Reworking a Minibinder Against Thymidylate Kinase, One Variant at a Time

The target is thymidylate kinase from a member of the Parcubacteria group.

Target sequence: MNRGLFIVFEGGEGSGKSHHSRVIADRLSAAGHALTHTHEPGGTELGHQIRKIILAESDFLLNPRAELLLFLADRAQHVEQIIVPALAAGQIVICDRFSGSTIAYQIGARRLPDPQMIIKMDTYARGGLTPDLVIYLDIDPKVGLGRKKQGGQELNRLDHESLQFHQRVRESFLKQVDENESWISVSTDGPGDLNSDKILEVINSKLSL

Starting binder, the first reference: MSELTEKAAETAREFKEAVAANGGKPSKEAFRLYKKYLRLYREADEEGDDDLYEELLEFYFLMRASDAWDGVKNPDDLV

Here is the predicted structure of the unmutated complex.
């Protein structure tokens, strides 16, 4: 009867985004929900080819405007082919990365000019579709970059500029949390099981309404 | 841990070290290591291993956000 719920997971390096989204998808499916778990870029066959172009296997340099437009082309195909039909069928859609990543990486970290135009182009690409819930998995970059190794040892090797890039990404995501009621922030500094329980509680609250 | 996954982890560490050694900016060496990681990802993706995708995407964003690319027309012009 009603449209399904569109849920997006966002997060920077070391946040465990794909792990958490996979755990949540599995738990919702086990609870009997019809569900599509997808990602960007590359959530469609066309999107997979676009992803290969963006990641660059050749010696050519991808112009930053062309890069943005390729991300948006992937989104446009993905929304039309996968997301909208699944929502119309009453499914929960869990999507790893969406418009929030474009804002965080292209506007926030990369500082592409004319952010208002970029936001309009993204709105066009997604056909006006907005997530019902965005779960931002927050992590201090110093912690996230060291998570694959013991403590903060890797942080002693990080130079100031690499940390600044990751801090800009985080700042952009946190700003989006502050500016949008559909966004929640979940700290991932703690144990993974507790993070997943918090996330599921929020999602279940949305499903009850 | 597969041999492919172990090679990717080693390459990722080398990439991070190369970026740190060049003041946080990509160099010819960092770009070479990125391309090596990309090849490993391609092998893993064909086998259905998407776990490497997220780290590759983060490396890509780090590489491309640097002003080291300003005015560069050929990757060989990186320092």
């Amino acid at each position: 009867m009603n449209r399904g719920l569109f849920i997006v997971f966002e997060g920077g390096e070391g946040s465990g985004k794909s792990h958490h989204s996979r755990v949540i998808a599995d738990r919702l499916s086990a609870a009997g929900h019809a569900l599509t778990h997808t990602h960007e870029p590359g959530g469609t066959e066309l999107g997979h080819q676009i992803r290969k172009i963006i990641l660059a296997e050749s010696d050519f340099l991808l112009n930053p405007r062309a890069e943005l437009l390729l991300f948006l082309a992937d989104r446009a195909q993905h929304v039309e082919q996968i997301i909208v039909p699944a929502l119309a069928a009453g499914q929960i859609v869990i999507c790893d990365r969406f418009s929030g990543s474009t804002i965080a990486y292209q506007i926030g970290a990369r500082r592409l000019p004319d952010p208002q135009m970029i936001i309009k182009m993204d709105t066009y690409a997604r056909g006006g579709l907005t997530p019902d819930l965005v779960i931002y998995l927050d992590i201090d970059p110093k912690v996230g970059l060291g998570r694959k190794k013991q403590g903060g040892q890797e942080l002693n090797r990080l130079d100031h500029e690499s940390l600044q890039f990751h801090q800009r990404v985080r700042e952009s995501f946190l700003k989006q949390v502050d500016e949008n009621e559909s966004w929640i922030s979940v700290s991932t500094d703690g144990p993974g099981d507790l993070n997943s329980d918090k996330i599921l509680e929020v999602i279940n609250s949305k499903l009850s309404l | 841990m597969s041999e492919l996954t172990e090679k990717a982890a080693e390459t990722a560490r080398e990439f991070k070290e190369a970026v740190a050694a060049n003041g946080g900016k990509p160099s010819k060496e960092a770009f070479r290591l990125y391309k090596k990681y990309l090849r490993l990802y391609r092998e893993a993706d064909e086998e259905g291993d998407d776990d490497l995708y997220e780290e590759l995407l983060e490396f890509y964003f780090l590489m491309r956000a640097s002003d080291a690319w300003d005015g560069v027309k050929n990757p060989d012009d990186l320092v």

Every structure and outcome here is computed, not measured, so real experiments could rank these binders differently.

The first variant changes one residue on the binder's third helix, Leu62→Lys. Against the target, it makes for a worse predicted binder. In the reference, Leu62 rests on the target's Phe165. Lysine replaces that greasy side chain with a long, positively charged one, but the model finds no placement it trusts, so the contacts can't explain the loss. The reference stays as it was.

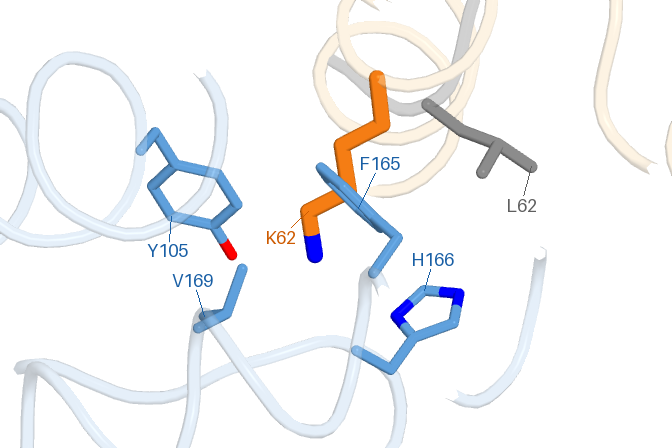
Leu62→Lys laid onto the earlier design's pose, with the old side chain in gray, the new one in orange and the target's Tyr105, Phe165, His166 and Val169 in blue. Each close-up shows one of several predicted models, with close polar atoms joined by dashes; the discussion ignores those that don't recur across predictions.

Next comes Ala65→Val, near the end of the same helix. By the model's reckoning, this variant is a weaker binder than the reference. Ala65 sits against the target's Arg110 and Phe165. Valine is only modestly larger and just as nonpolar, yet again the model settles on no reliable pose, leaving the result unexplained. Alanine stays.

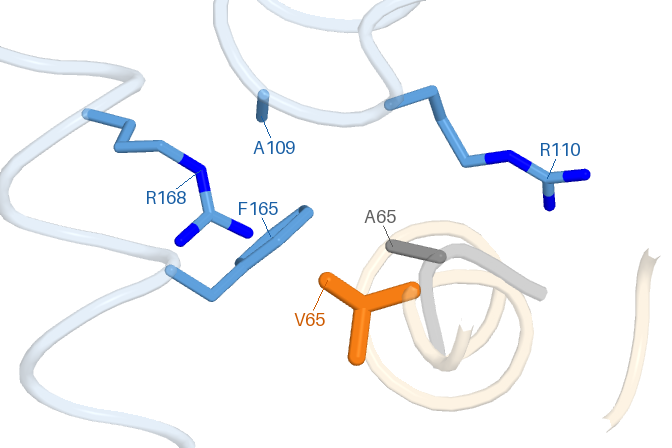
Ala65→Val beside the target's Ala109, Arg110, Phe165 and Arg168.

The third variant returns to position 62 with Leu62→Glu. Its predicted engagement of the target intensifies. Glu62 still touches Phe165, as leucine did, and adds hydrogen bonds to the target's Ser162 and His166. Those polar partners probably suit glutamate better than leucine, and seem to outweigh the nearby negative charge of the target's Glu13. Glu62 joins the reference.

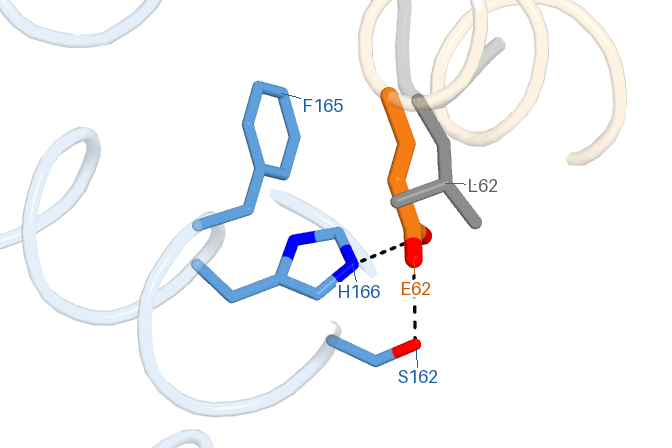
Leu62→Glu beside the target's Ser162, Phe165 and His166.

Pro75→Ala alters the loop near the binder's C-terminus. The way I see it, this substitution is a predicted non-event for binding. Pro75 leans on the target's Phe60; Ala75 gives that up for a backbone-to-backbone hydrogen bond with Asp59. Binder Lys73 gains a similar bond with Leu61, while Arg64 and Ala65 lose contacts with Glu67 and Arg110. These gains and losses may simply cancel. Pro75 is kept.

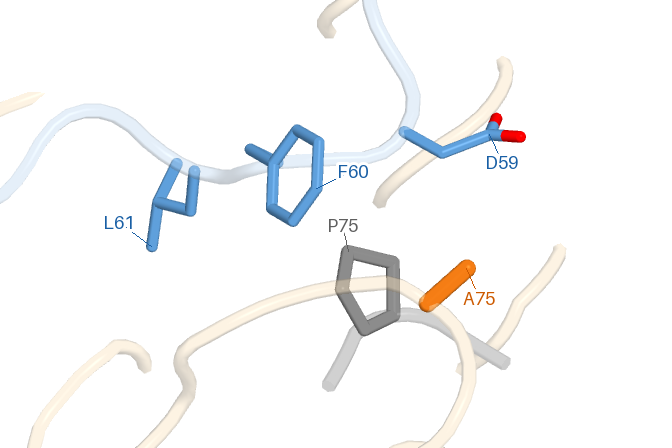
Pro75→Ala beside the target's Asp59, Phe60 and Leu61.

Now position 65 is revisited with Ala65→Tyr. Against the target, it makes for a better predicted binder. Where alanine touched only Arg110 and Phe165, Tyr65 reaches those two plus Glu67 and Tyr105, and hydrogen-bonds to Glu67 and Gln106. The neighboring binder residue Arg64 loses its salt bridge with Glu67 and shifts toward Leu61. Tyrosine's mix of a broad ring and a polar hydroxyl likely fits this mixed surface. Tyr65 is carried forward.

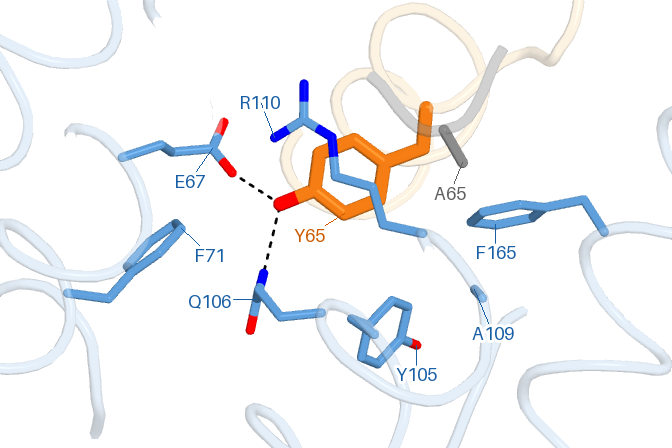
Ala65→Tyr beside the target's Glu67, Phe71, Tyr105, Gln106, Ala109, Arg110 and Phe165.

The next variant pairs Ala9→Ile on helix 1 with Tyr53→Phe on helix 3. By the model's reckoning, it is a stronger binder than the reference. Residue 9 has no steady target contact before or after. Phe53 keeps tyrosine's contacts with the target's Pro41 and Arg51, so losing the hydroxyl costs nothing visible. Elsewhere, binder Glu55 gains a salt bridge with Lys148 and Asp50 loses one with Arg51. The contacts don't clearly explain the gain or say which substitution earns it. Both enter the reference.

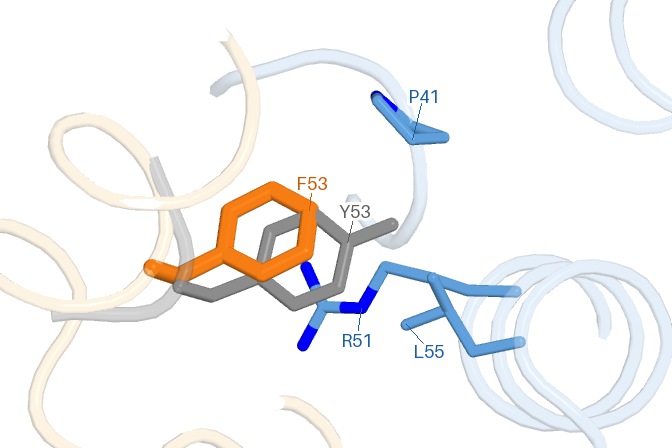
Tyr53→Phe beside the target's Pro41, Arg51 and Leu55.

Three helix 3 substitutions follow together: Asp50→Glu/Glu54→Asp/Phe59→Ile. Predicted engagement of the target by this variant intensifies. Asp50 only grazes the target's His39; the longer Glu50 settles against it, hydrogen-bonds to it and forms a salt bridge with Arg51. Asp54 preserves glutamate's salt bridges with Lys17 and Arg97, while residue 59 has no steady target contact either way. Glu50's extra reach may help, but the three effects can't be separated. All three are carried forward.

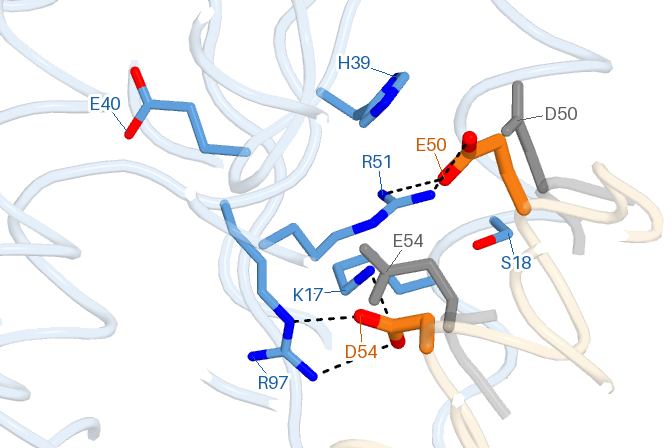
Asp50→Glu and Glu54→Asp beside the target's Lys17, Ser18, His39, Glu40, Arg51 and Arg97.

Glu58→Asp shortens an acid in the middle of helix 3. The way I see it, this is a predicted non-event for binding. Asp58 retains the salt bridge with the target's Arg97, the hydrogen bond to Tyr105 and contact with Glu13, but no longer touches Gly12. Binder Leu57 gains contact with Arg97 as Phe61 loses Phe165. Keeping the negative charge opposite Arg97 probably matters more than the chain's length. The reference keeps Glu58.

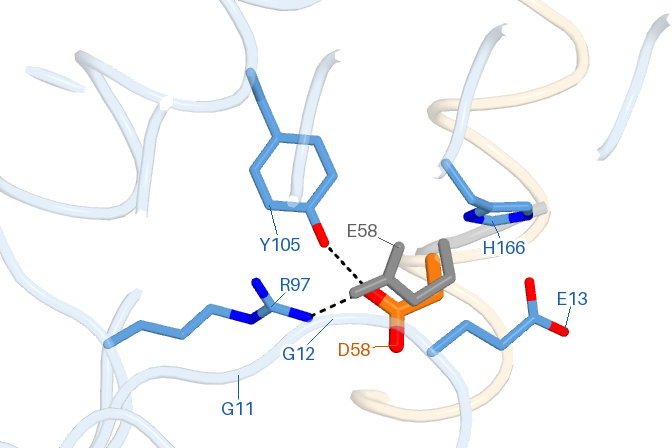
Glu58→Asp beside the target's Gly11, Gly12, Glu13, Arg97, Tyr105 and His166.

On helix 2, Lys35→Ala removes a charged side chain. Against the target, it makes for a worse predicted binder. Lys35 lies along the target's Glu57 and forms a salt bridge with Asp59; Ala35 scarcely reaches Glu57. Binder Phe31 also loses its contact with Asp59. The missing positive charge beside two acids is the likely reason. Lys35 stays.

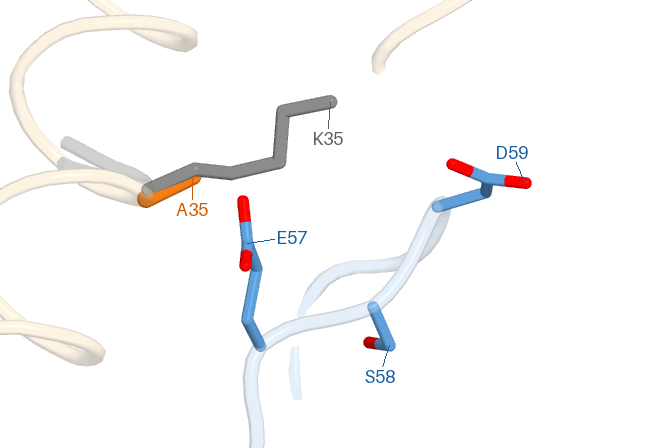
Lys35→Ala beside the target's Glu57, Ser58 and Asp59.

Tyr65→Asn tests the tyrosine introduced earlier. By the model's reckoning, the variant is a far weaker binder than the reference. Asn65 still touches Arg110 and Phe165, and gains a hydrogen bond to Arg110, but loses the hydrogen bonds to Glu67 and Gln106 and the contact with Tyr105. Asparagine is polar but small and has no ring, so it probably can't cover the same surface. Tyr65 remains.

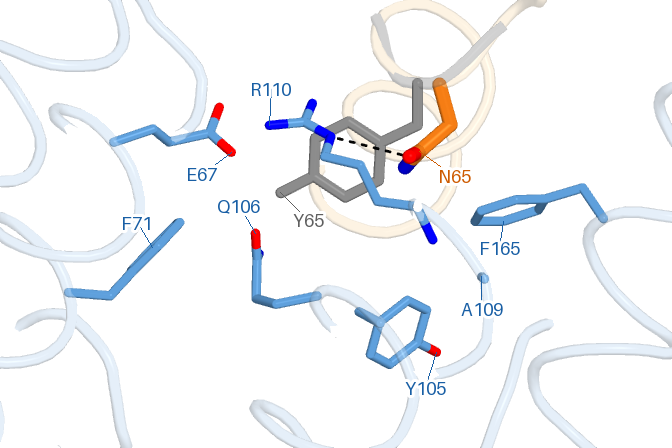
Tyr65→Asn beside the target's Glu67, Phe71, Tyr105, Gln106, Ala109, Arg110 and Phe165.

Lys35→Arg keeps the positive charge on helix 2 but changes its shape. Predicted engagement of the target persists unchanged. Arg35 forms salt bridges with both Glu57 and Asp59, and its side chain hydrogen-bonds to the backbone of Ser58. Meanwhile, binder Leu38 loses Glu57 and Tyr60 gains Ile54. The richer set of contacts brings no predicted advantage, perhaps because lysine already supplies the needed charge. Lys35 is retained.

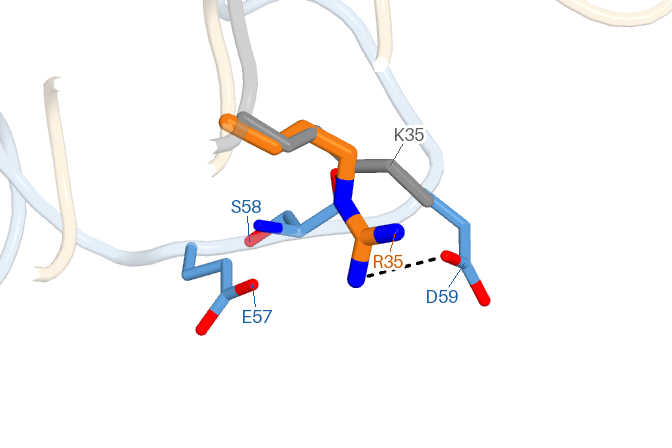
Lys35→Arg beside the target's Glu57, Ser58 and Asp59.

Asp51→Glu lengthens an acid near the start of helix 3. The way I see it, this is a predicted non-event for binding. Asp51 hydrogen-bonds to the target's Ser18 and forms a salt bridge with Arg22. Glu51 keeps the salt bridge but merely touches Ser18. The preserved charge pairing may be enough to hold the prediction level. The reference keeps Asp51.

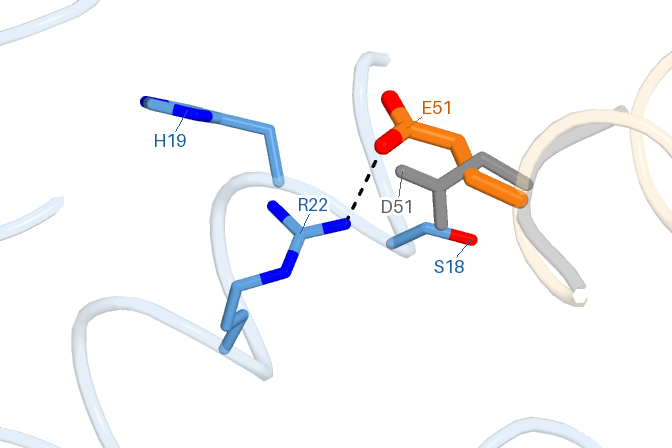
Asp51→Glu beside the target's Ser18, His19 and Arg22.

The next variant combines Phe31→Leu on helix 2 with Glu50→Asn/Glu62→Asp on helix 3. Against the target, it makes for a far worse predicted binder. Leu31 loses Asp59 and only grazes Leu61. Asn50 still touches His39, but its hydrogen bond there is gone, and one to Arg51 replaces the salt bridge. Asp62 keeps its hydrogen bond to Ser162 and its contact with Phe165. Less aromatic surface and one less negative charge could both contribute, but the blame can't be divided. None of the three is adopted.

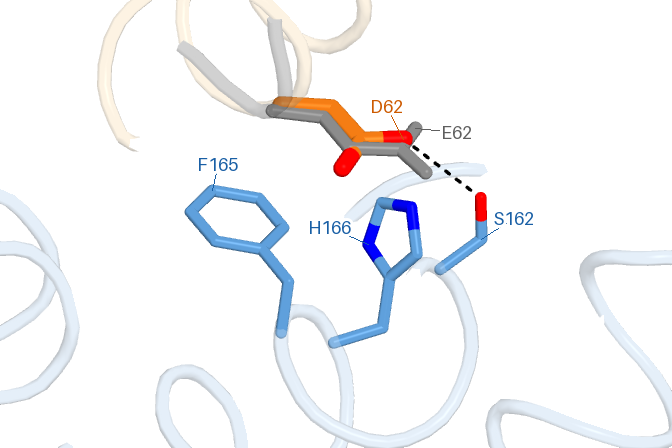
Glu62→Asp beside the target's Ser162, Phe165 and His166.

Tyr60→His swaps one ring for a smaller, more polar one on helix 3. By the model's reckoning, this variant is a weaker binder than the reference. His60 keeps the hydrogen bond to the target's Glu67 but loses tyrosine's packing against it. Binder Asp45 picks up contact with His48, without rescuing the prediction. The larger ring's contact area is probably what is missed. Tyr60 stays.

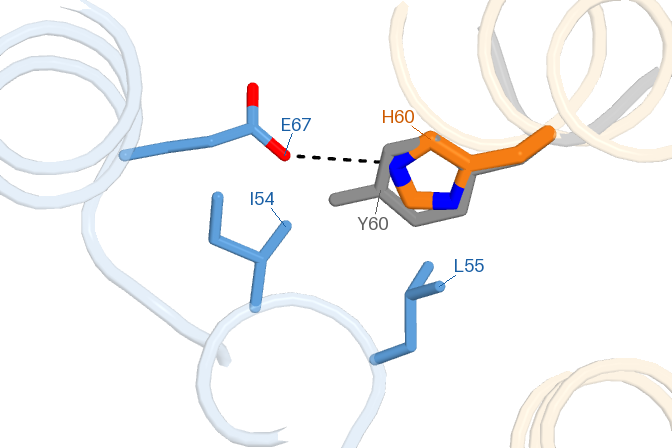
Tyr60→His beside the target's Ile54, Leu55 and Glu67.

Glu58→Asp/Tyr65→Ala pairs two helix 3 changes. Predicted engagement of the target wanes. Asp58 keeps its links to Arg97 and Tyr105, while Ala65 retains only Arg110 and Phe165, losing both of tyrosine's hydrogen bonds. Since Glu58→Asp alone leaves the prediction level, the loss most likely traces to the missing tyrosine. The reference is unchanged.

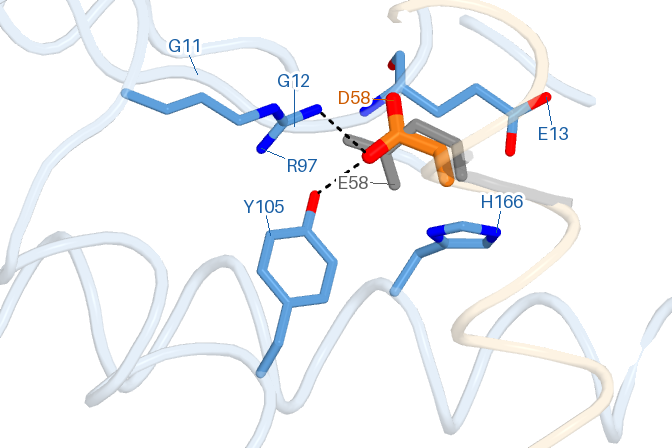
Glu58→Asp, from the variant that also carries Tyr65→Ala, beside the target's Gly11, Gly12, Glu13, Arg97, Tyr105 and His166.

Ala12→Arg/Asp51→Glu joins a helix 1 change to one on helix 3. The way I see it, the pair is a predicted non-event for binding. Residue 12 goes from no steady target contact to a salt bridge with Glu13, while Glu51 again keeps Arg22 and trades its Ser18 hydrogen bond for simple contact. The added charge pair may sit too near the edge to count for much. Neither substitution is kept.

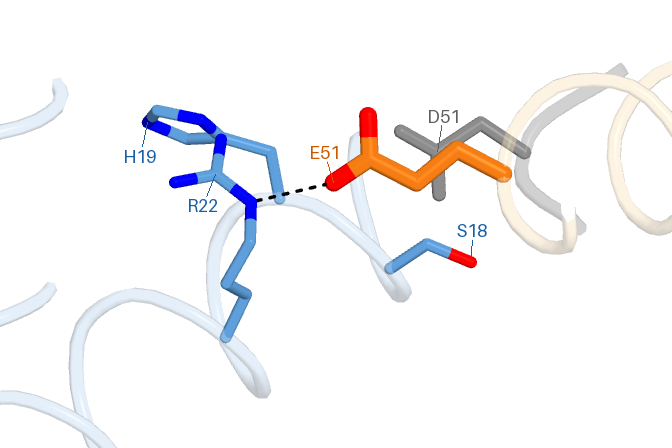
Asp51→Glu, from the variant that also carries Ala12→Arg, beside the target's Ser18, His19 and Arg22.

Ala12→Arg/Glu58→Asp sets the same arginine beside the shorter acid. Against the target, it makes for an essentially unchanged predicted binder. Arg12 again pairs with Glu13, and Asp58 again holds Arg97 and Tyr105. Binder Asp45 gains His48 and Phe61 loses Phe165. Once more, an extra salt bridge brings no visible benefit. The reference stands.

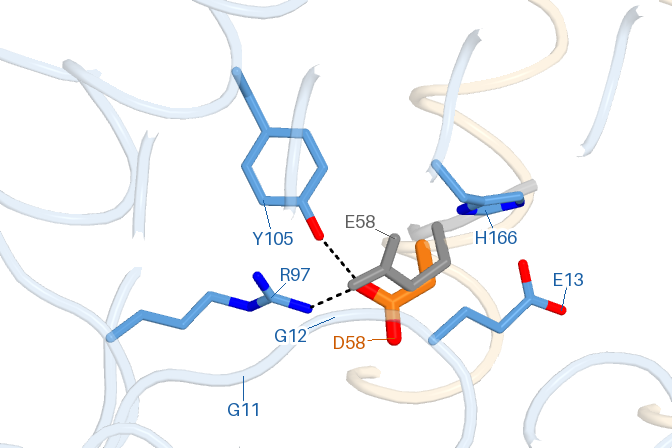
Glu58→Asp, from the variant that also carries Ala12→Arg, beside the target's Gly11, Gly12, Glu13, Arg97, Tyr105 and His166.

Tyr34→Phe/Lys35→Arg/Glu58→Asp spans helices 2 and 3. By the model's reckoning, this variant is as good a binder as the reference. Phe34 keeps tyrosine's contact with the target's Leu61, Arg35 pairs with Glu57 and Asp59, and Asp58 holds Arg97. Each swap preserves the ring or charge that was there, which probably explains the level result. None is carried forward.

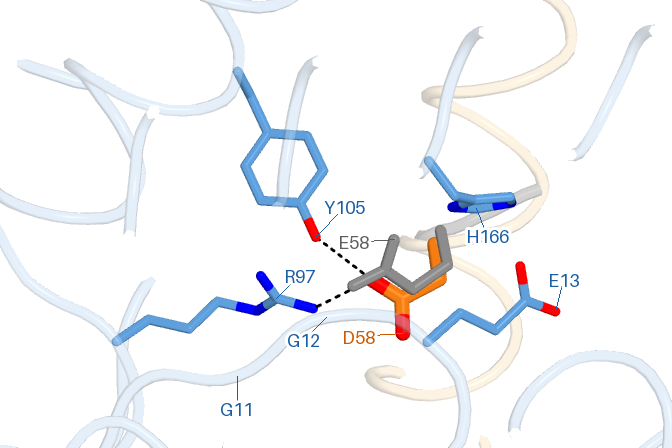
Glu58→Asp, from the variant that also carries Tyr34→Phe and Lys35→Arg, beside the target's Gly11, Gly12, Glu13, Arg97, Tyr105 and His166.

The overall best is therefore the design completed by Asp50→Glu/Glu54→Asp/Phe59→Ile, which also carries Ala9→Ile, Tyr53→Phe, Leu62→Glu and Ala65→Tyr. It is predicted to bind far better than the starting binder.

Best design: MSELTEKAIETAREFKEAVAANGGKPSKEAFRLYKKYLRLYREADEEGDEDLFDELLEIYFEMRYSDAWDGVKNPDDLV

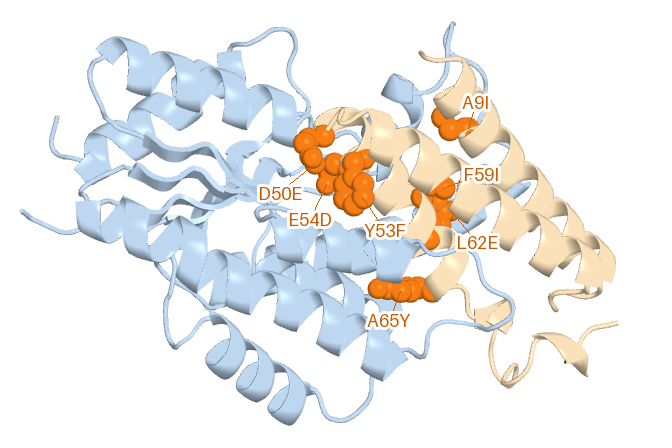
The whole final complex, with the target in pale blue, the binder in pale orange and the side chains that differ from the start as orange spheres.

What does this target want from a binder? Above all, the predictions favor a well-placed helix 3. At position 65 they favor tyrosine, whose ring and hydroxyl engage Glu67, Tyr105, Gln106, Arg110 and Phe165 together; alanine, valine and asparagine all fare worse. At 62 they favor glutamate, near Ser162 and His166, over leucine or lysine. Aspartate there appears only in a losing combination, so its own effect is unknown. At 60, tyrosine is favored over histidine.

Charge matters too. Position 35 should be positive to face Glu57 and Asp59: lysine and arginine serve equally well, alanine does not. Positions 51 and 58 should stay acidic, opposite Arg22 and Arg97, with aspartate and glutamate about equal at each. Glutamate at 50 and aspartate at 54 belong to a winning trio, so their separate value is uncertain, as is that of phenylalanine at 53. Phe31 may matter as well, but its only test came alongside two other changes.

The predictions advise against trimming the side chains at 35 and 65, and against assuming that more contacts mean tighter binding: the extra salt bridges from Arg12 and Arg35 bring no predicted gain.